Q: The target is a DUF4303 domain-containing protein from Xanthocytophaga, possibly just one domain of it.

Target sequence: MQPFDFNLFRQQVKEATQNALIEATRQYTGEVCAFALYSDEGVLTLSPAVNTLSYLQKQQAEDPDNTEYYQWSPAEWKNEGNLATEDFNQLSALLRNTVLGKTYTESFPRFRENVFETVVSVLEEMRKENWFQNMILVFTITDYDNPRKESNWIKRLNDSVHAENFRLWRHSWG

Starting minibinder sequence: MDLRIRRLYGIVKHKAKIARFILEEQPDLDPEFRERLREAYREALRIVRELAEILGADEDAERFFRRYRPI

The predicted pose of the binder on its target:
Amino acid sequence: MQPFDFNLFRQQVKEATQNALIEATRQYTGEVCAFALYSDEGVLTLSPAVNTLSYLQKQQAEDPDNTEYYQWSPAEWKNEGNLATEDFNQLSALLRNTVLGKTYTESFPRFRENVFETVVSVLEEMRKENWFQNMILVFTITDYDNPRKESNWIKRLNDSVHAENFRLWRHSWG
Amino acid sequence: MDLRIRRLYGIVKHKAKIARFILEEQPDLDPEFRERLREAYREALRIVRELAEILGADEDAERFFRRYRPI
Repeated sequence: MQPFDFNLFRQQVKEATQNALIEATRQYTGEVCAFALYSDEGVLTLSPAVNTLSYLQKQQAEDPDNTEYYQWSPAEWKNEGNLATEDFNQLSALLRNTVLGKTYTESFPRFRENVFETVVSVLEEMRKENWFQNMILVFTITDYDNPRKESNWIKRLNDSVHAENFRLWRHSWG
Repeated sequence: MDLRIRRLYGIVKHKAKIARFILEEQPDLDPEFRERLREAYREALRIVRELAEILGADEDAERFFRRYRPI
């Protein structure tokens, strides 16, 4: 049994993210305002998303009571999952094979935490390397309900003003 | 618009996609798990249709169902 190689996974996530961002900036010249990676609680997918300023502004104008929802929710963004698709399909298949094949050596919750931390760590590193410029940067889990963890991920990836706006909005659910 | 329903619609669509990928990609699944997953997939599709009706998102749902059909 081969243990899951987090170092190789990290390298592959970074390369896939770079490819997605290059593709997005070519496709949406000058308009990309947000980038995300998103997964699920079962750790069976990893997918990119981007938003454009014009698309964000259109949705916010059509629903002005919920501007933060459109700012922070990759499911509502211009491009959900259609960037670097070969790369992310391969990463997602690796995750599915690992999880369903039970080839991880730690408990599943620990494995999940390590995968998510690896992904957030890549995004933090690429932020420091200025890949994202002034974009909003998100890591999220589609069916997750953990406001503290979610707010901490956003805080690690964004400036303090945006992070506080997310925290206030996220804690107003309800 | 009730954002909880919009969020749930996206969640259930994503869960259906995951179930479908597993059913298509994993030929060696335990037969009992495979059947439970197939039933979960069908239930997810039913919920997508119900939520789309509530949201007035029928066109989005029809695009989704062209790719993710019952099995």

A: Every structure and every change in binding described here is a prediction, not a measurement.

Q: Should I expect R7V/I11H, in the binder's first helix, to boost binding?

A: No, expect a decline. Binder R7 hydrogen-bonds to the backbone of target Y144 and rests against W173, while binder I11 sits against target T142 and D143. Valine cannot make that hydrogen bond, and histidine is more polar than isoleucine. Either could matter, but the mutant has no reliable modelled pose, so the starting design remains the reference.

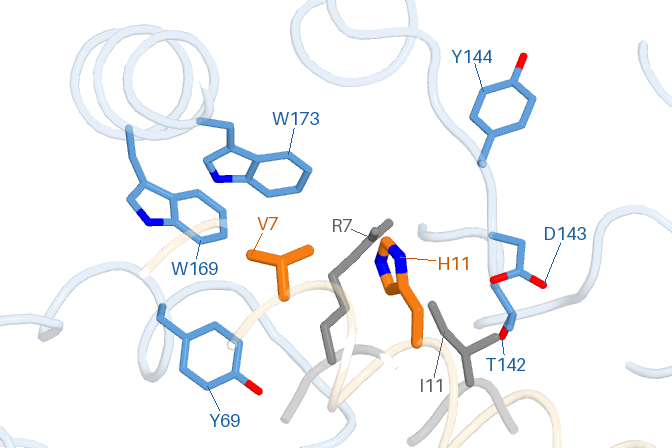
R7V/I11H near target T142, D143, Y144 and W173, with old side chains in gray, new ones in orange and target residues in blue. Dashes in these pictures mark polar contacts in a single prediction; the text goes by what most predictions agree on, which may be fewer bonds.

Q: How would you classify the effect of E25S on affinity: enhancing, neutral or detrimental?

A: Detrimental, by prediction. Binder E25, at the end of the first helix, forms a salt bridge with target R96. Serine is short and uncharged, so losing that pairing is the likely cause, though the mutant's placement is uncertain.

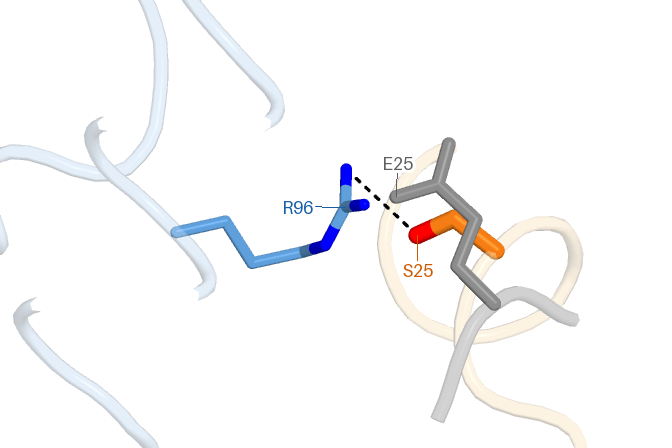
E25S beside target R96.

Q: Does the R7Y/F21L mutant lose affinity for the target?

A: No, predicted affinity is about preserved. Binder Y7 gives up the hydrogen bond to target Y144 but still lies against W173, and binder L21 touches target R96 as phenylalanine does. That hydrogen bond appears dispensable here, perhaps because an aromatic ring suits the tryptophan. Neither substitution is kept.

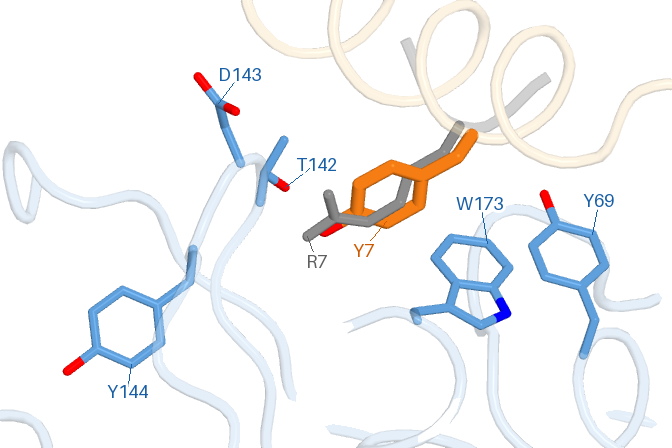
R7Y with target Y69, Y144 and W173.

Q: Should I expect M1P to boost binding?

A: Yes, a boost is likely. At the binder's N-terminus, methionine only grazes target N66, whereas proline settles against target D63. Its rigid ring may also steady the approach to the first helix. This mutant becomes the reference.

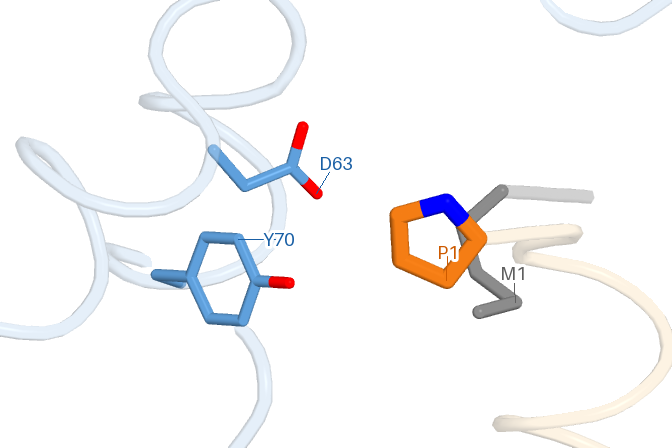
M1P near target D63 and Y70.

Q: Is I11Q/Q26N enhancing, neutral or detrimental?

A: Strongly detrimental in the prediction. Glutamine puts a polar group where binder I11 meets target T142 and D143. In the loop after the first helix, binder Q26 hydrogen-bonds to target N97 and touches L100, and the shorter asparagine may not reach them. With no dependable pose, the blame cannot be divided.

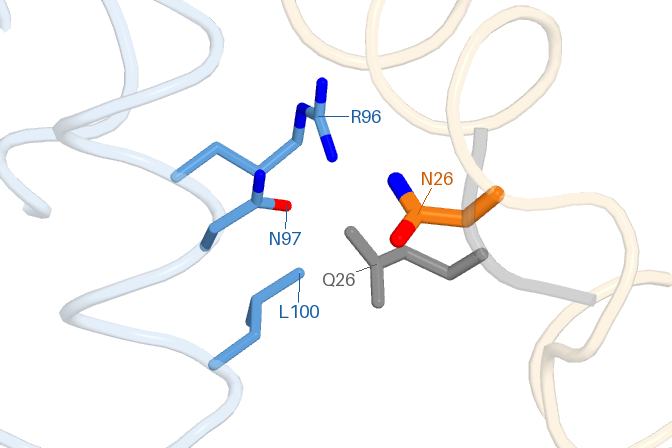
Q26N with target R96, N97 and L100.

Q: Does R6Q/R7L lose affinity?

A: Yes, a large loss is predicted. In the reference, binder R6 forms a salt bridge with target E76, and binder R7 lies against target Y69 and W173. The mutant removes both positive charges and cannot be placed with confidence. Losing the bridge is a plausible cause, but the leucine may contribute.

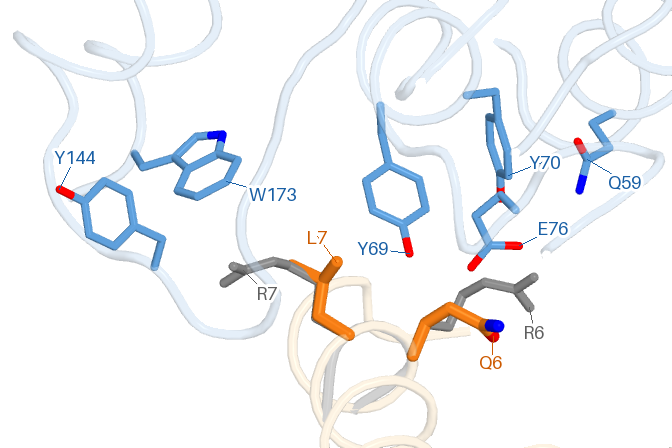
R6Q/R7L laid onto the reference pose, near target Y69, E76 and W173.

Q: Should I expect E25I to boost binding?

A: No, expect a steep decline. Isoleucine offers no charge to replace binder E25's salt bridge with target R96, and no convincing pose emerges. Since both a small polar residue and a hydrophobic one fare worse here, the acid itself seems to matter.

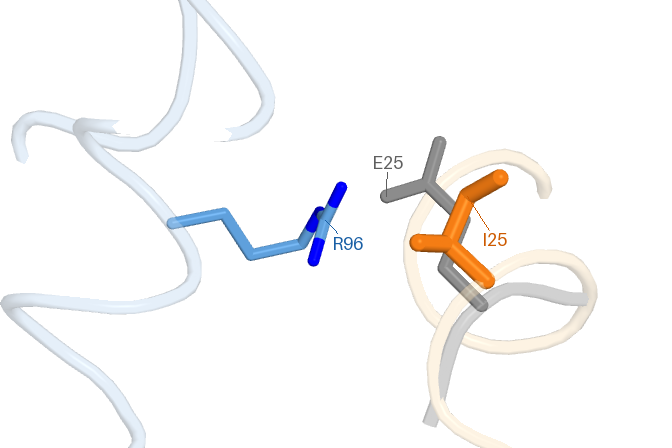
E25I next to target R96.

Q: How would you classify G10H/Q26F?

A: Strongly enhancing, according to the prediction. Binder G10, in the first helix, has no steady contact, but histidine reaches target A75 and E76 and hydrogen-bonds to E76. Binder F26 trades glutamine's hydrogen bond to target N97 for a broad ring lying across R96, N97 and L100. Binder E25 also nestles against target R96. Both substitutions plausibly help by covering more surface, though this mutant cannot separate them. It becomes the reference.

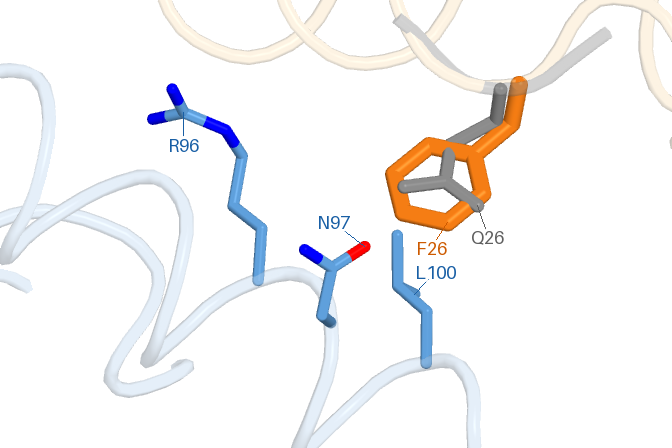
Q26F with target R96, N97 and L100.

Q: Does I11L lose affinity?

A: No, modelled affinity holds about steady, and the reference stays. Binder L11 sits against target T142 and D143 just as isoleucine does. The site seems to accept either shape of aliphatic side chain, whereas the polar histidine and glutamine both appear in poorer double mutants.

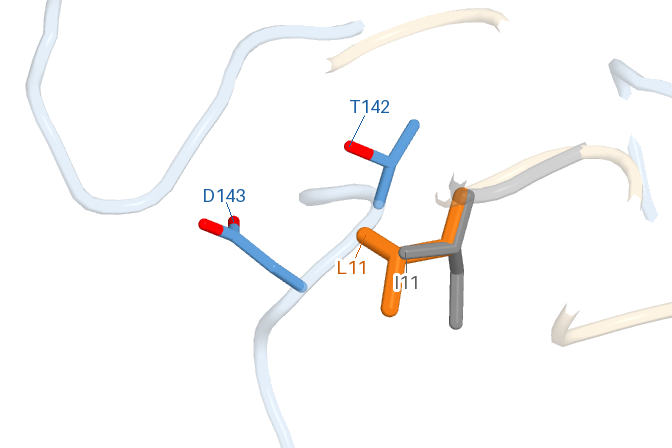
I11L beside target T142 and D143.

Q: Should I expect E25K/F26L to boost binding?

A: No, a large decline is expected. Binder K25 still touches target R96, but sets a positive charge beside another in place of the salt bridge. Binder L26 keeps only target L100, losing R96 and N97. Further along the interface, binder H14 loses its hydrogen bond to target T45. Charge repulsion and reduced coverage may both contribute.

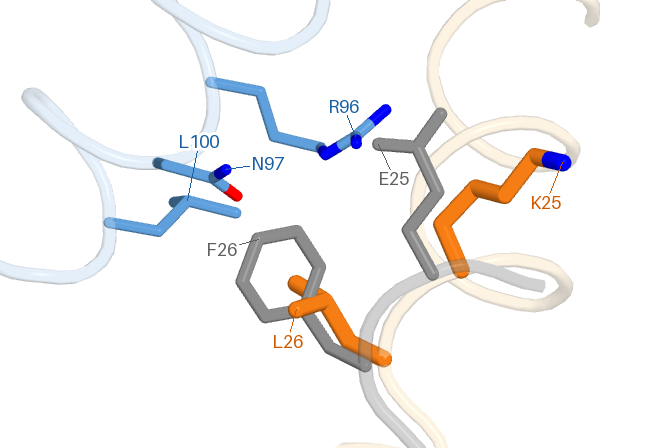
E25K/F26L with target R96, N97 and L100.

Q: Is R6A/R7E enhancing, neutral or detrimental?

A: It is predicted to be strongly detrimental, with no trustworthy pose. Alanine cannot reproduce binder R6's salt bridge with target E76 or its reach to Y69. Glutamate replaces binder R7, which leans on target W173, and brings negative charge toward a face already carrying acidic residues. As before, the effects of the two arginines cannot be separated.

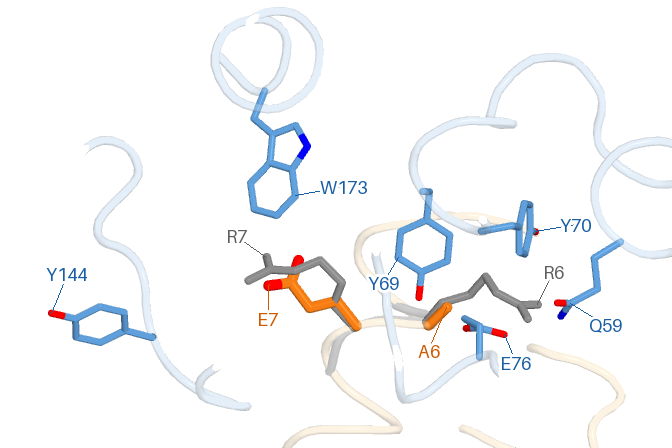
R6A/R7E superimposed on the reference pose, near target Y69, E76 and W173.

Q: Does F26A lose affinity?

A: Yes, predicted affinity falls. Where binder F26 spans target R96, N97 and L100, alanine merely brushes R96. Binder F21 picks up target S92, but binder R6 loses target Y69, and binder H14 and I18 lose their hydrogen bond and packing, respectively, with target T45. This single substitution shows that the ring contributes, perhaps by helping to seat the whole helix.

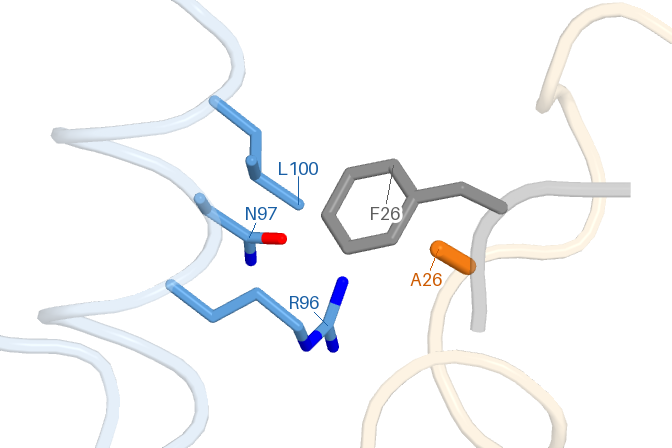
F26A near target R96, N97 and L100.

Q: Should I expect K15E/R67K to boost binding?

A: No, expect a decline. Binder K15, in the first helix, forms a salt bridge with target D143, while glutamate shares that residue's charge and makes no lasting contact. In the binder's third helix, R67 hydrogen-bonds to target N82, which lysine hardly reaches. Binder H14 also shifts toward target T45, losing Y38 and its hydrogen bond to T142, and binder E25 packs less against target R96. The charge reversal is a reasonable suspect, but it is not tested alone.

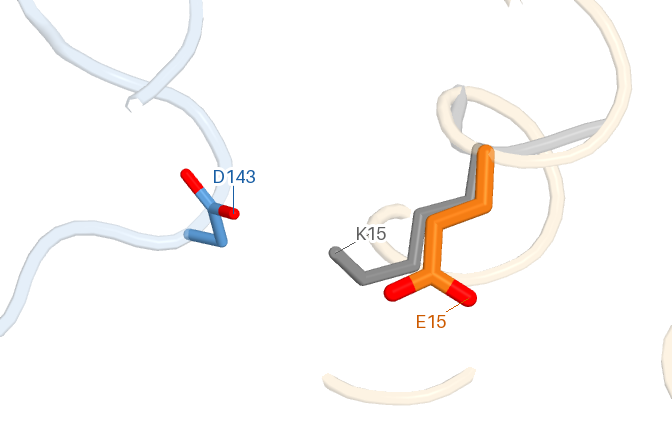
K15E beside target D143.

Q: How would you classify A57I/I71L?

A: Neutral, by prediction. Binder position 57 is in a loop and position 71 is the C-terminus. Neither has a steady contact with the target before or after, which probably explains the lack of effect. The reference is unchanged.

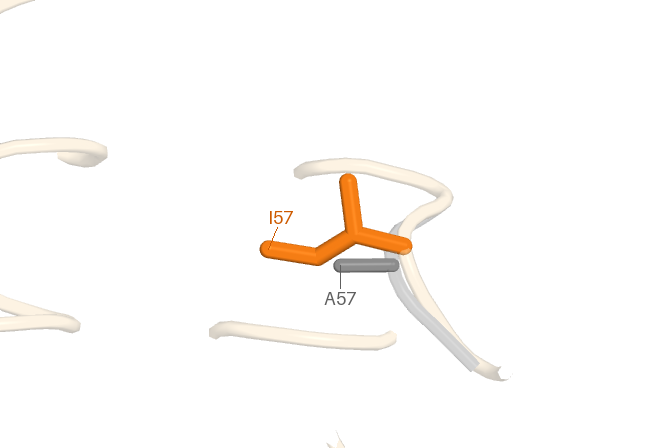
A57I, with no target residue close enough to be drawn.

Q: Does P1F lose affinity?

A: No, it is predicted to stay about the same. Binder F1 gives up proline's contact with target D63 and finds no stable replacement, while binder R6 gains packing against target E76. The D63 contact alone therefore seems not to explain proline's advantage over methionine, and the contacts leave that question open. Proline stays.

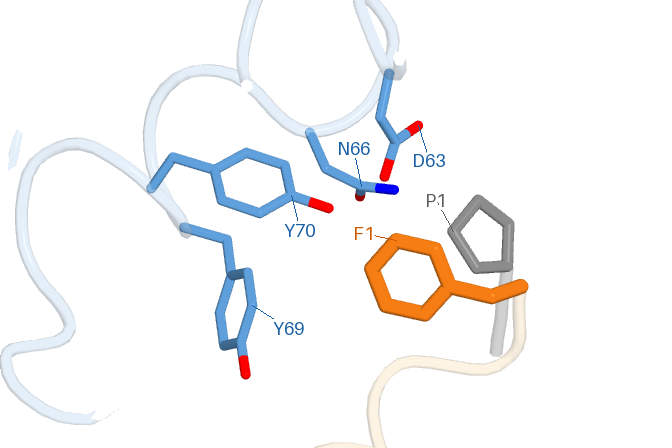
P1F near target D63, N66, Y69 and Y70.

Q: Should I expect L3V/R4K to boost binding?

A: Yes, a boost is likely. At the start of the first helix, binder V3 keeps leucine's contacts with target N66 and Y69. Binder K4 just grazes target W173, where arginine has no steady contact. Binder R7 regains its hydrogen bond to the backbone of target Y144, while binder E25 loses some packing against target R96. The smaller side chains may let the helix settle better, but these modest shifts do not single out either substitution. The pair joins the reference.

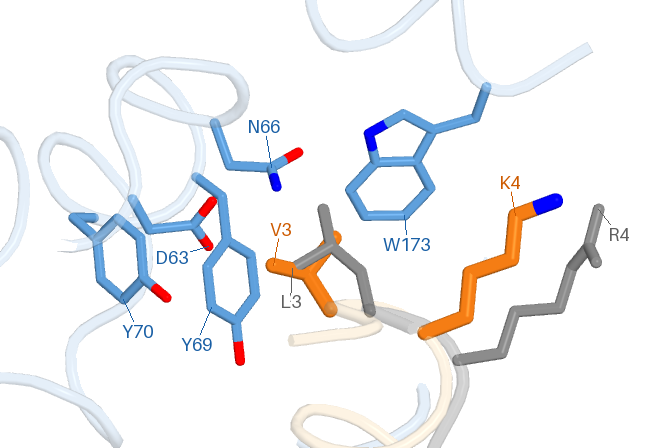
L3V/R4K with target N66, Y69 and W173.

Q: Is E53A enhancing, neutral or detrimental?

A: Neutral in the prediction. Position 53 lies in the binder's second helix, and neither glutamate nor alanine holds a contact with the target, so there is probably little at stake. The substitution is not kept.

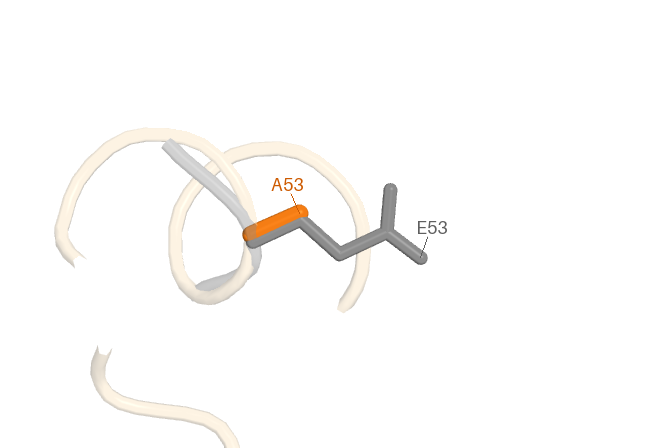
E53A, with no target residue near enough to show.

Q: Which design comes out best overall?

A: The one carrying M1P/L3V/R4K/G10H/Q26F. It is predicted to bind far better than the starting design, and its interface is modelled with confidence.

Final sequence: PDVKIRRLYHIVKHKAKIARFILEEFPDLDPEFRERLREAYREALRIVRELAEILGADEDAERFFRRYRPI

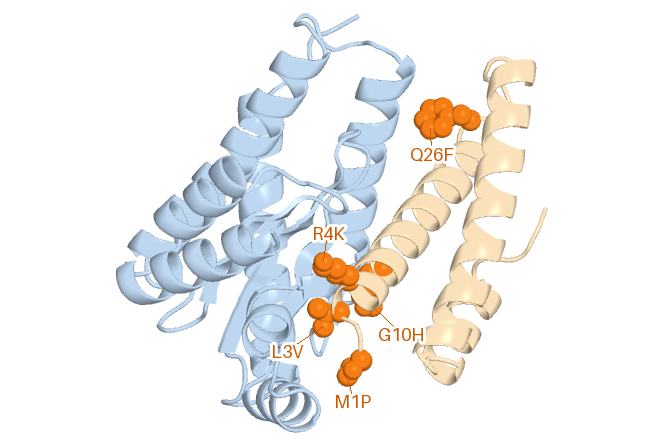
The whole final complex, with the target in pale blue, the binder in pale orange and side chains that differ from the start as orange spheres.

Q: What does this target want from a binder?

A: The predictions favor one long helix with matched charges and an aromatic residue just past its end. The clearest evidence is for an acid at binder position 25, facing target R96, and phenylalanine at 26, covering target R96, N97 and L100. Positive residues at binder positions 6 and 15, facing target E76 and D143, and histidine at 10, reaching target A75 and E76, are also favored, although that evidence comes from double mutants.

Binder position 11 takes isoleucine or leucine against target T142 and D143, and position 7 takes arginine or tyrosine against target W173. Binder position 21 accepts phenylalanine or leucine beside target R96. At the binder's N-terminus, proline or phenylalanine is preferred to methionine, and V3 and K4 are favored as a pair. Binder H14, against target Y38, T45 and T142, I18, against target D40, L44 and T45, and I22, against target L100, also line the interface, but no mutant tests them.

The predictions argue against removing the acid at binder position 25 or shrinking the ring at 26 and, less directly, against replacing both arginines at 6 and 7, reversing the charge at 15 or making 11 polar. Substitutions at binder positions 53, 57 and 71, away from the target, offer no predicted gain.